The target is a tetratricopeptide repeat protein from Clostridium.

Target sequence: MKNALEIDSKHFRILFNMGVFNKKLGNLDLAEEYYKKSIEENPYYPYSYLNYAVMYRAKEDYKRAIEIINKGIEENEDEGFLYYNRACFYVAINELDLALEDVLKSIELNDFFEDYMKKDEELDGIRNLEKYKKMF

Starting binder sequence: RRSRSRSRRRRRRRARLERLHRVADGEDDADFLLDVLLDAGGELLAAFLSISPEAQAEIFARIFDNPDMTPDEAEAMIREVIRESRRRRR

Every structure and outcome here is a computed prediction, and no binding has been measured.

The binder's Arg19, in its first helix, only grazes target Tyr47. Were the binder to carry R19Y, how would it fare against the starting sequence?

Result: Likely better, in the prediction. The binder shifts, and Tyr19 lightly touches target Tyr116, a contact too slight to explain the gain. This candidate becomes the parent sequence, on which further mutations are made.

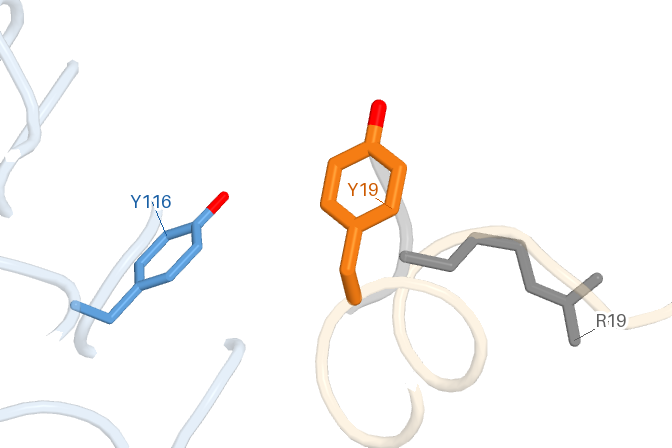
R19Y near target Tyr116, with the old binder laid onto the new pose; close-ups show old side chains in gray, new ones in orange and target residues in blue. Only one of the repeated predictions is pictured each time, with dashes for its possible hydrogen bonds; some don't hold up in repeat predictions, and the text doesn't count them.

Binder Ala30, also in the first helix, packs against target Val20, Phe21 and Lys24. Would A30L bind more weakly than the parent sequence, or more strongly?

Result: Much more weakly, by prediction, and no reliable bound arrangement emerges. Leucine suits a hydrophobic patch chemically, so the likely problem is size: alanine's methyl group may already fill the space. The parent sequence stays.

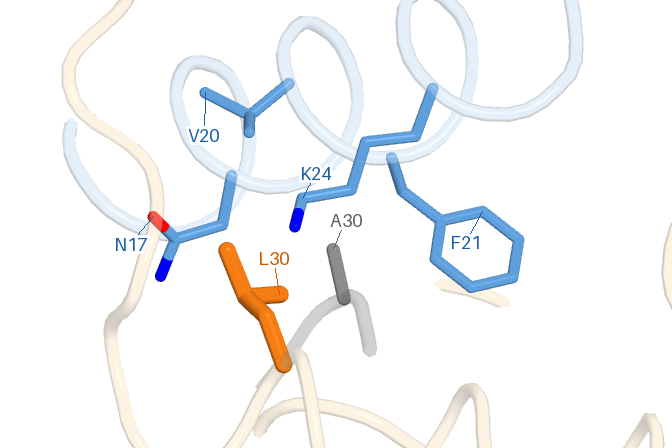
A30L beside target Asn17, Val20, Phe21 and Lys24.

Binder Arg22 brushes target Tyr47, Val23 brushes target Asn51, and Gly26 lies near target Phe16, Asn17 and Val20. Would R22W+V23T+G26W+A30Y, which also replaces the packed Ala30, mature affinity?

Result: No, predicted affinity erodes sharply, and the binder cannot be placed with confidence. Large rings replace two tiny residues facing the target, which probably holds the helix away, though no single mutation can be blamed.

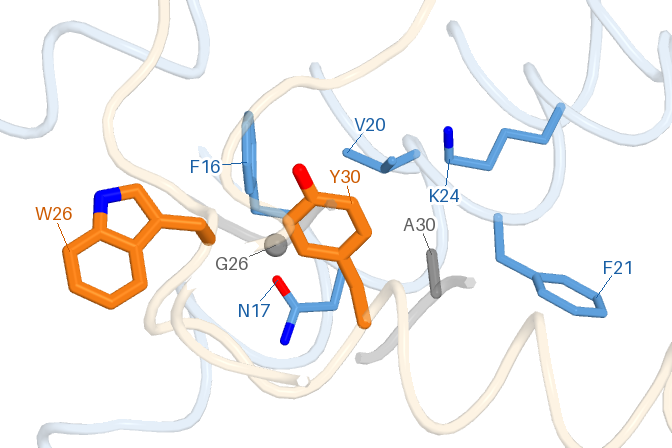
A30Y and G26W laid onto the earlier pose, with target Phe16, Asn17, Val20, Phe21 and Lys24.

In the binder's third helix, Phe64 rests on target Lys10, Arg13 and Ile14. Does F64Y enhance binding?

Result: No, modelled binding is about the same, and the mutation is not kept. Tyr64 holds the same three contacts, while a shift brings binder Leu20 onto target Phe112 and Tyr116. This partly charged patch seems to accept an added hydroxyl without rewarding it.

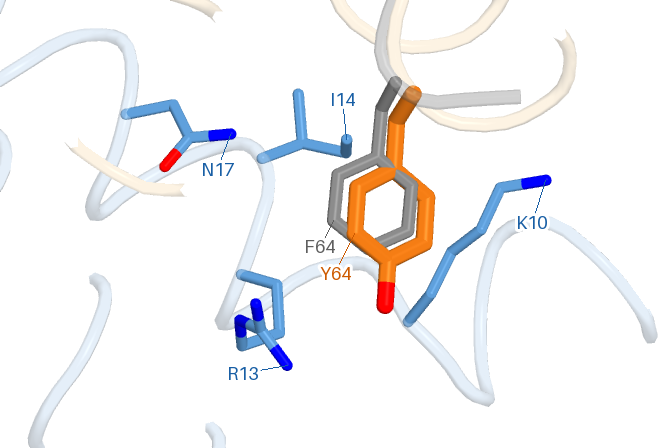
F64Y with target Lys10, Arg13, Ile14 and Asn17.

Binder Arg14 and Glu18 both lean on target Phe112. With Arg22 and Phe64 replaced as well, how would R14E+E18F+R22F+F64Y fare?

Result: Likely on par with the parent sequence, which stays. In a shifted pose, Glu14 has no steady contact, Phe18 packs on target Phe112, Phe22 skims target Asn110, and Tyr64 keeps its partners. These positions appear tolerant, although gains and losses could be cancelling.

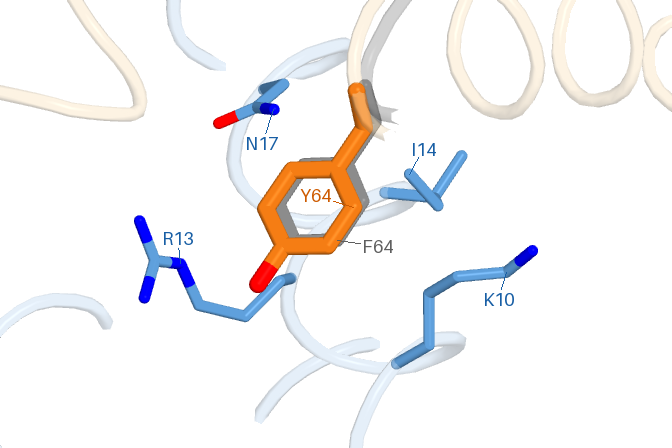
F64Y within the combined candidate, beside target Lys10, Arg13, Ile14 and Asn17.

Binder Asp29 lightly touches target Asn17, Ala30 sits on its hydrophobic patch, and Ala57, in the third helix, packs on target Met18. Would D29Y+A30E+A57S bind more weakly or more strongly?

Result: Far more weakly, according to the model. Tyr29 hydrogen-bonds to target Asn17, Glu30 forms a salt bridge with target Lys24, and Ser57 still meets Met18. But the binder moves, losing the salt bridges from its Asp25 and Glu27 to target Arg13 and Lys24, and the packing of its Ala61 on target Ile14. Attractive new contacts may cost more than they return when they displace established ones.

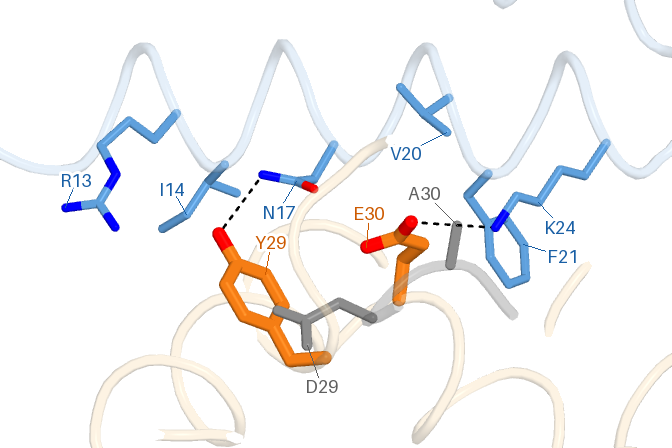
A30E and D29Y with target Arg13, Ile14, Asn17, Val20, Phe21 and Lys24.

Binder Asp31 makes a salt bridge with target Lys24, and Phe60 covers target Asn17, Met18 and Phe21. Would E18Q+D31I+A57L+F60Y, which also alters the contacts with target Phe112 and Met18, mature affinity?

Result: No, computed affinity falls steeply, with no dependable pose. Isoleucine cannot pair with lysine's charge, and Leu57 and Tyr60 may crowd the surface around target Met18. These effects cannot be separated.

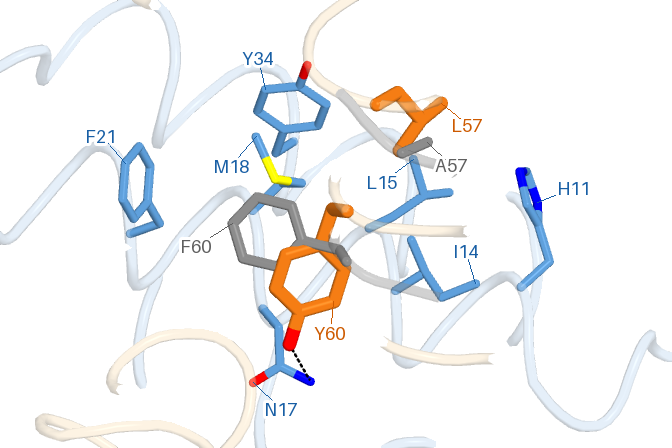
F60Y and A57L with target His11, Ile14, Leu15, Asn17, Met18, Phe21 and Tyr34.

Binder Leu33 and Leu34 both pack on target Phe21, whereas Val23 and Asp29 make only glancing contacts. Does V23I+D29H+L33S+L34Q enhance binding?

Result: No, predicted binding is greatly reduced, and the model finds no convincing complex. Stripping hydrophobic cover from the Phe21 ring is a plausible cause, though the other two mutations may contribute.

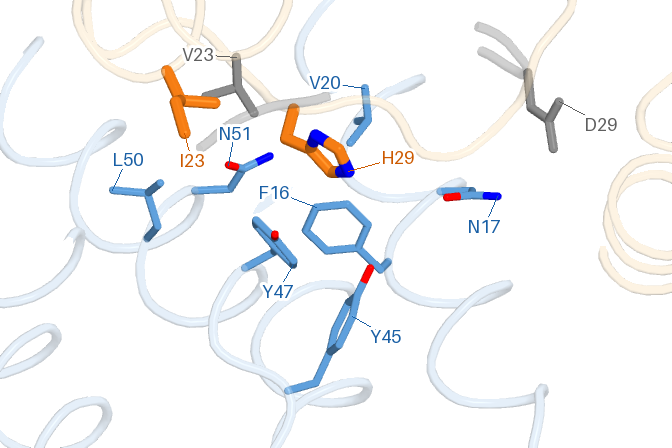
V23I and D29H laid onto the earlier pose, with target Phe16, Asn17, Val20, Tyr45, Tyr47, Leu50 and Asn51.

Binder Asp25 pairs with target Arg13 and hydrogen-bonds to target Tyr45. How would R22M+D25E+F64L fare, changing it along with the lightly engaged Arg22 and the packed Phe64?

Result: Probably level with the parent sequence in the model, so it is set aside. The pose shifts: Met22 grazes target Asn85, Glu25 trades its polar bonds for packing on target Tyr47, and Leu64 packs only on target Arg13. Neither Asp25 nor a ring at binder position 64 seems indispensable.

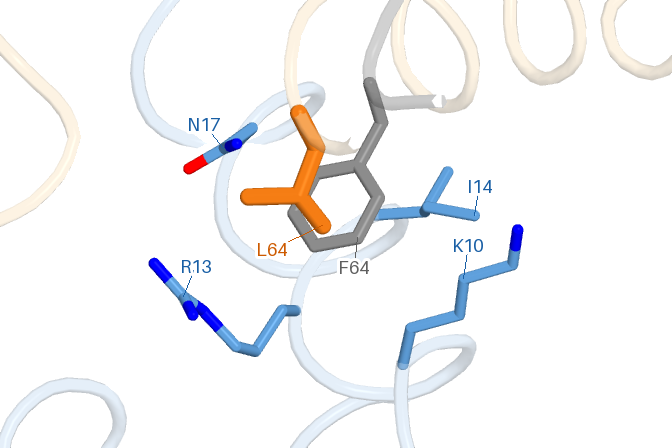
F64L with target Lys10, Arg13, Ile14 and Asn17.

Phe48, in the binder's second helix, also packs on target Phe21. Would G26K+A30I+F48K+F64H, which replaces it together with the small Gly26 and Ala30 and the ring beside target Arg13, bind more weakly or more strongly?

Result: Much more weakly, the prediction says, and the placement is uncertain. Crowding at binder positions 26 and 30, or a charge put into the hydrophobic cluster at 48, could each be responsible.

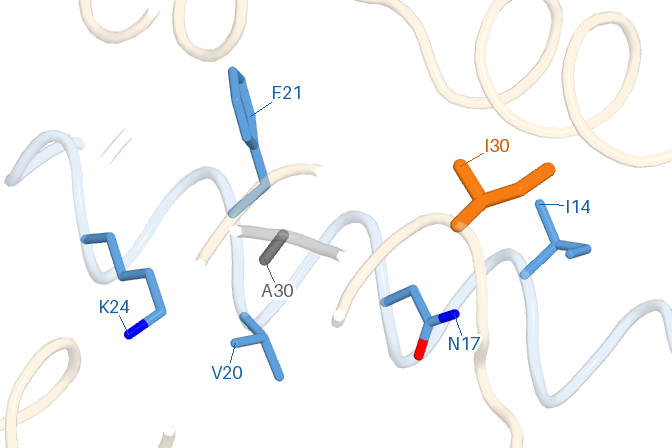
A30I laid onto the earlier pose, with target Ile14, Asn17, Val20, Phe21 and Lys24.

Binder Asp65 forms a salt bridge with target Lys10. Would R22H+F48W+F64Y+D65E, which also changes the residues at target Tyr47, Phe21 and Arg13, mature affinity?

Result: No, predicted affinity erodes. His22 gains a hydrogen bond to target Glu122, and Trp48 and Tyr64 keep their packing, but Glu65 rests on target Lys10 without the salt bridge. Since F64Y alone is neutral, that lost pairing and the bulkier Trp48 are reasonable suspects.

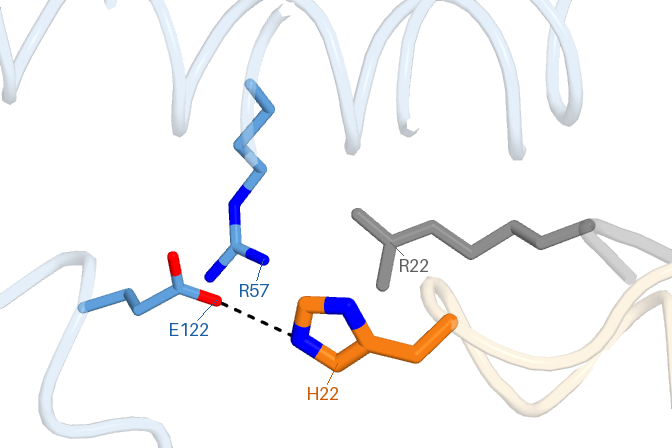
R22H with target Arg57 and Glu122, the old binder laid onto the new pose.

Leu37, in the binder's first helix, packs on target Phe21. Does L37Q enhance binding?

Result: No, modelled binding drops drastically, and no trustworthy pose remains. This mutation acts alone, so the position clearly matters. Glutamine is similar in size to leucine, which suggests that its polar amide is the trouble, being costly to bury against an aromatic ring.

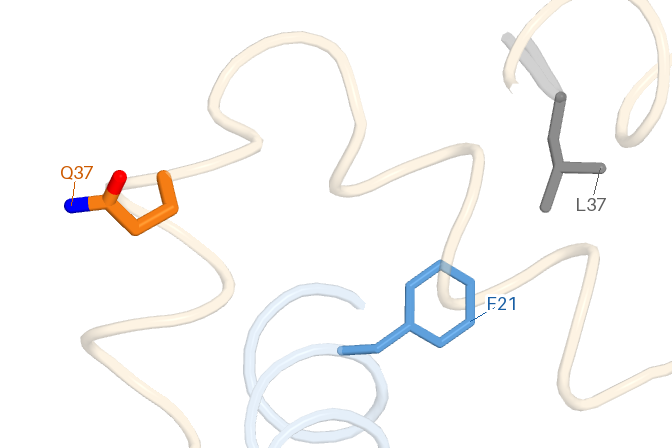
L37Q laid onto the earlier pose, beside target Phe21.

Binder Ala15 and His21 have no steady target contact in the parent sequence, while Ala30 packs on target Val20, Phe21 and Lys24. How would A15F+H21D+A30Y fare?

Result: Likely far worse, with no well-defined complex predicted. The enlarged residue 30 is the natural suspect, given the outcome of A30L, although it is not isolated here.

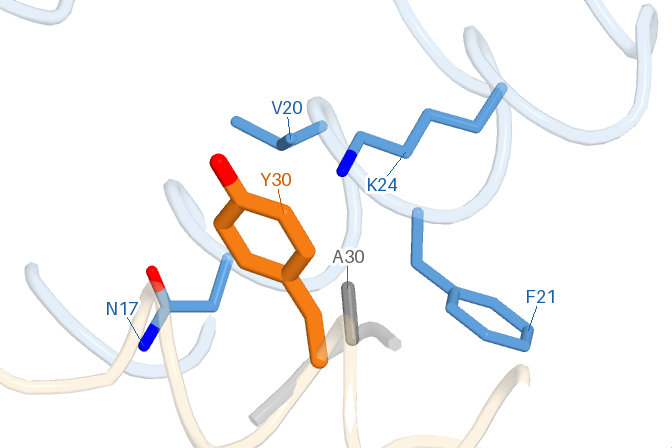
A30Y with target Asn17, Val20, Phe21 and Lys24.

Consider again binder Glu18 on target Phe112, Arg22 near target Tyr47, and Ala30 on its patch. Would E18F+R22E+A30M bind more weakly or more strongly?

Result: Far more weakly, by computation, and the binder finds no secure position. E18F has already appeared in a neutral candidate, pointing to the other two mutations. Even flexible methionine may be too large for position 30.

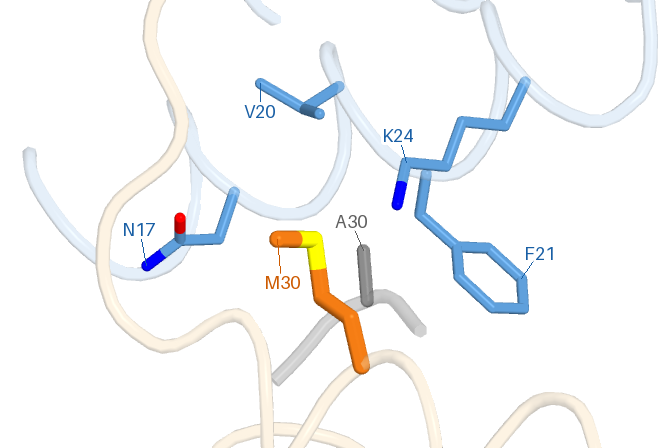
A30M with target Asn17, Val20, Phe21 and Lys24.

Binder Asp31 pairs with target Lys24, Leu49 in the second helix just reaches target Leu25, and Ala61 in the third packs on target Ile14. Would D31E+L49Q+A61S mature affinity?

Result: Yes, predicted affinity improves, and this becomes the parent sequence. Ser61 keeps the Ile14 contact and adds a hydrogen bond to target Lys10. Glu31 only brushes target Lys24, and Gln49 skims target Leu25 and Asn27. Elsewhere, binder His21 packs on target Tyr116, and Arg22 pairs with target Glu122 while nearing the like charge of target Arg57. Serine's extra bond at little added bulk is an appealing explanation, but the credit belongs to the set.

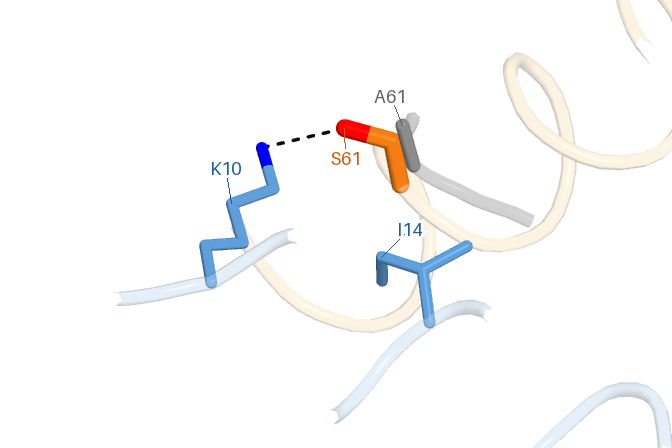
A61S with target Lys10 and Ile14.

Binder Val23 grazes target Leu50 and Asn51, Asp25 bonds to target Arg13 and Tyr45, and Leu34 and Leu37 pack on target Phe21. Does V23Y+D25R+L34Y+L37R enhance binding?

Result: No, computed binding is severely reduced, without a credible pose. Arg25 would face a positive target residue, and Arg37 puts a charge where even glutamine is poorly tolerated. Either could account for the loss.

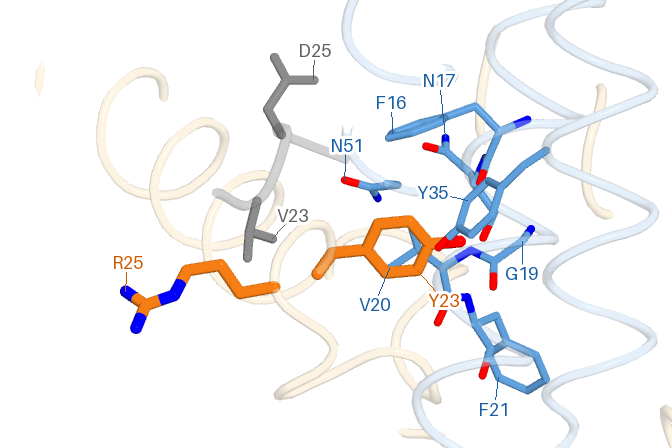
D25R and V23Y laid onto the earlier pose, with target Phe16, Asn17, Gly19, Val20, Phe21, Tyr35 and Asn51.

In the binder's third helix, Pro53 lightly touches target Met18 and Tyr34, Ala57 packs on Met18, and Phe60 spans target Asn17, Met18 and Phe21. How would P53S+A57N+F60V fare?

Result: Much worse than the parent sequence, in the model. Ser53 makes no steady contact, and Asn57 and Val60 both pack on target Ile14 instead. Valine probably cannot replace the reach of the phenylalanine ring, and this helix loses its hold on target Met18 and Phe21.

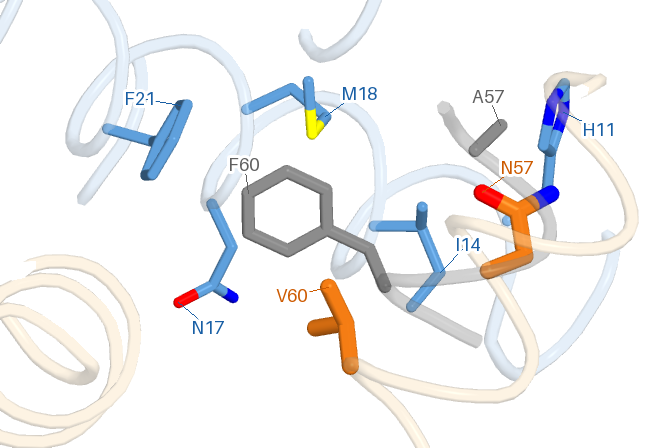
F60V and A57N with target His11, Ile14, Asn17, Met18 and Phe21.

Binder His21 now packs on target Tyr84 and Tyr116, with hydrogen bonds to Tyr116 and, through the backbone, to target Asn85. Binder Asp29 hydrogen-bonds to target Asn17. Would H21N+D29N+A30L+F64Y, which also changes the packed Ala30 and Phe64, bind more weakly or more strongly?

Result: Far more weakly, by prediction. Asn21 only grazes target Asn51, Asn29 loses its bond, and Tyr64 scarcely reaches target Arg13. Leu30 keeps alanine's partners, but packing elsewhere on target Ile14, Val20 and Leu25 is lost, as might happen if leucine wedges the surfaces apart.

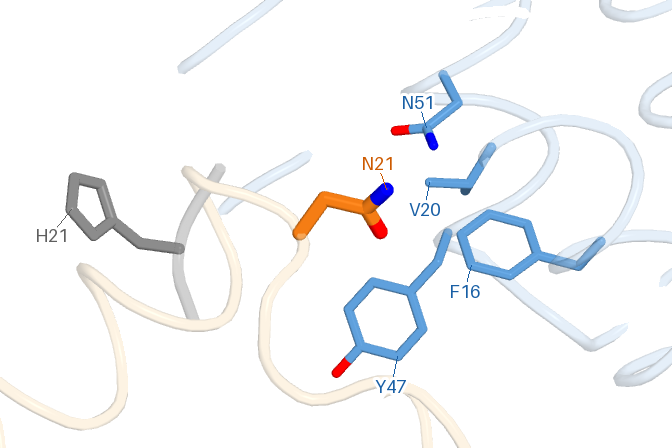
H21N with target Phe16, Val20, Tyr47 and Asn51, the old binder laid onto the new pose.

Binder Leu17 has no steady contact, and Arg22 pairs with target Glu122 but lies close to target Arg57. Binder Gly26 skims target Phe16, Asn17 and Val20, while Phe64 rests on target Lys10, Arg13 and Ile14. Would L17Q+R22Q+G26A+F64Y mature affinity?

Result: Yes, modelled affinity rises, and all four mutations are kept. Gln22 hydrogen-bonds to target Tyr47, and Ala26 packs on target Phe16 and Tyr47, with a backbone hydrogen bond to Asn17. Gln17 makes no steady contact, and Tyr64 packs on target Lys10 and Arg13. The pose shifts, bringing binder Tyr19 onto target Phe81 and Phe113 as His21 leaves its tyrosine partners. Alanine may fill a small gap and steady the helix, and glutamine may relieve charge repulsion, but neither is tested alone.

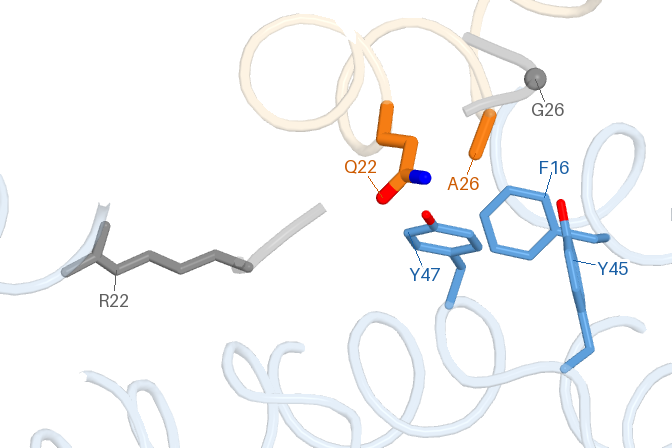
R22Q and G26A with target Phe16, Tyr45 and Tyr47, the old binder laid onto the new pose.

This candidate is the best overall. It carries L17Q+R19Y+R22Q+G26A+D31E+L49Q+A61S+F64Y, has a confidently modelled interface, and is predicted to bind far better than the starting sequence.

Final binder sequence: RRSRSRSRRRRRRRARQEYLHQVADAEDDAEFLLDVLLDAGGELLAAFQSISPEAQAEIFSRIYDNPDMTPDEAEAMIREVIRESRRRRR

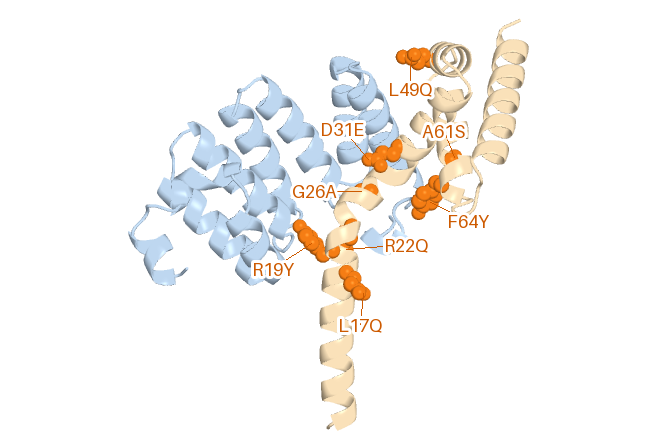
The final complex, with the target pale blue, the binder pale orange, and side chains that differ from the start as orange spheres.

What does this target want from a binder? The predictions favor hydrophobic cover for target Phe21, supplied by binder Leu33, Leu34, Leu37, Phe48 and Phe60, with Ala57 on target Met18 and Leu45 on target Leu25. They favor small residues where the first helix lies closest: alanine at binder position 30, where every larger replacement comes in a much poorer candidate, and alanine at 26, though that evidence comes from a combination.

Around this core, the preferred design has binder Tyr19 on target Phe81, Phe112 and Phe113, and Gln22 bonding to target Tyr47. Binder Glu31 pairs with target Lys24, while Ser61 and Asp65 engage target Lys10. Binder positions 22 and 64 accept several side chains. The predictions argue against bulk at 30, polar or charged residues around target Phe21, especially at binder position 37, and probably against shrinking Phe60 or putting large side chains at 26.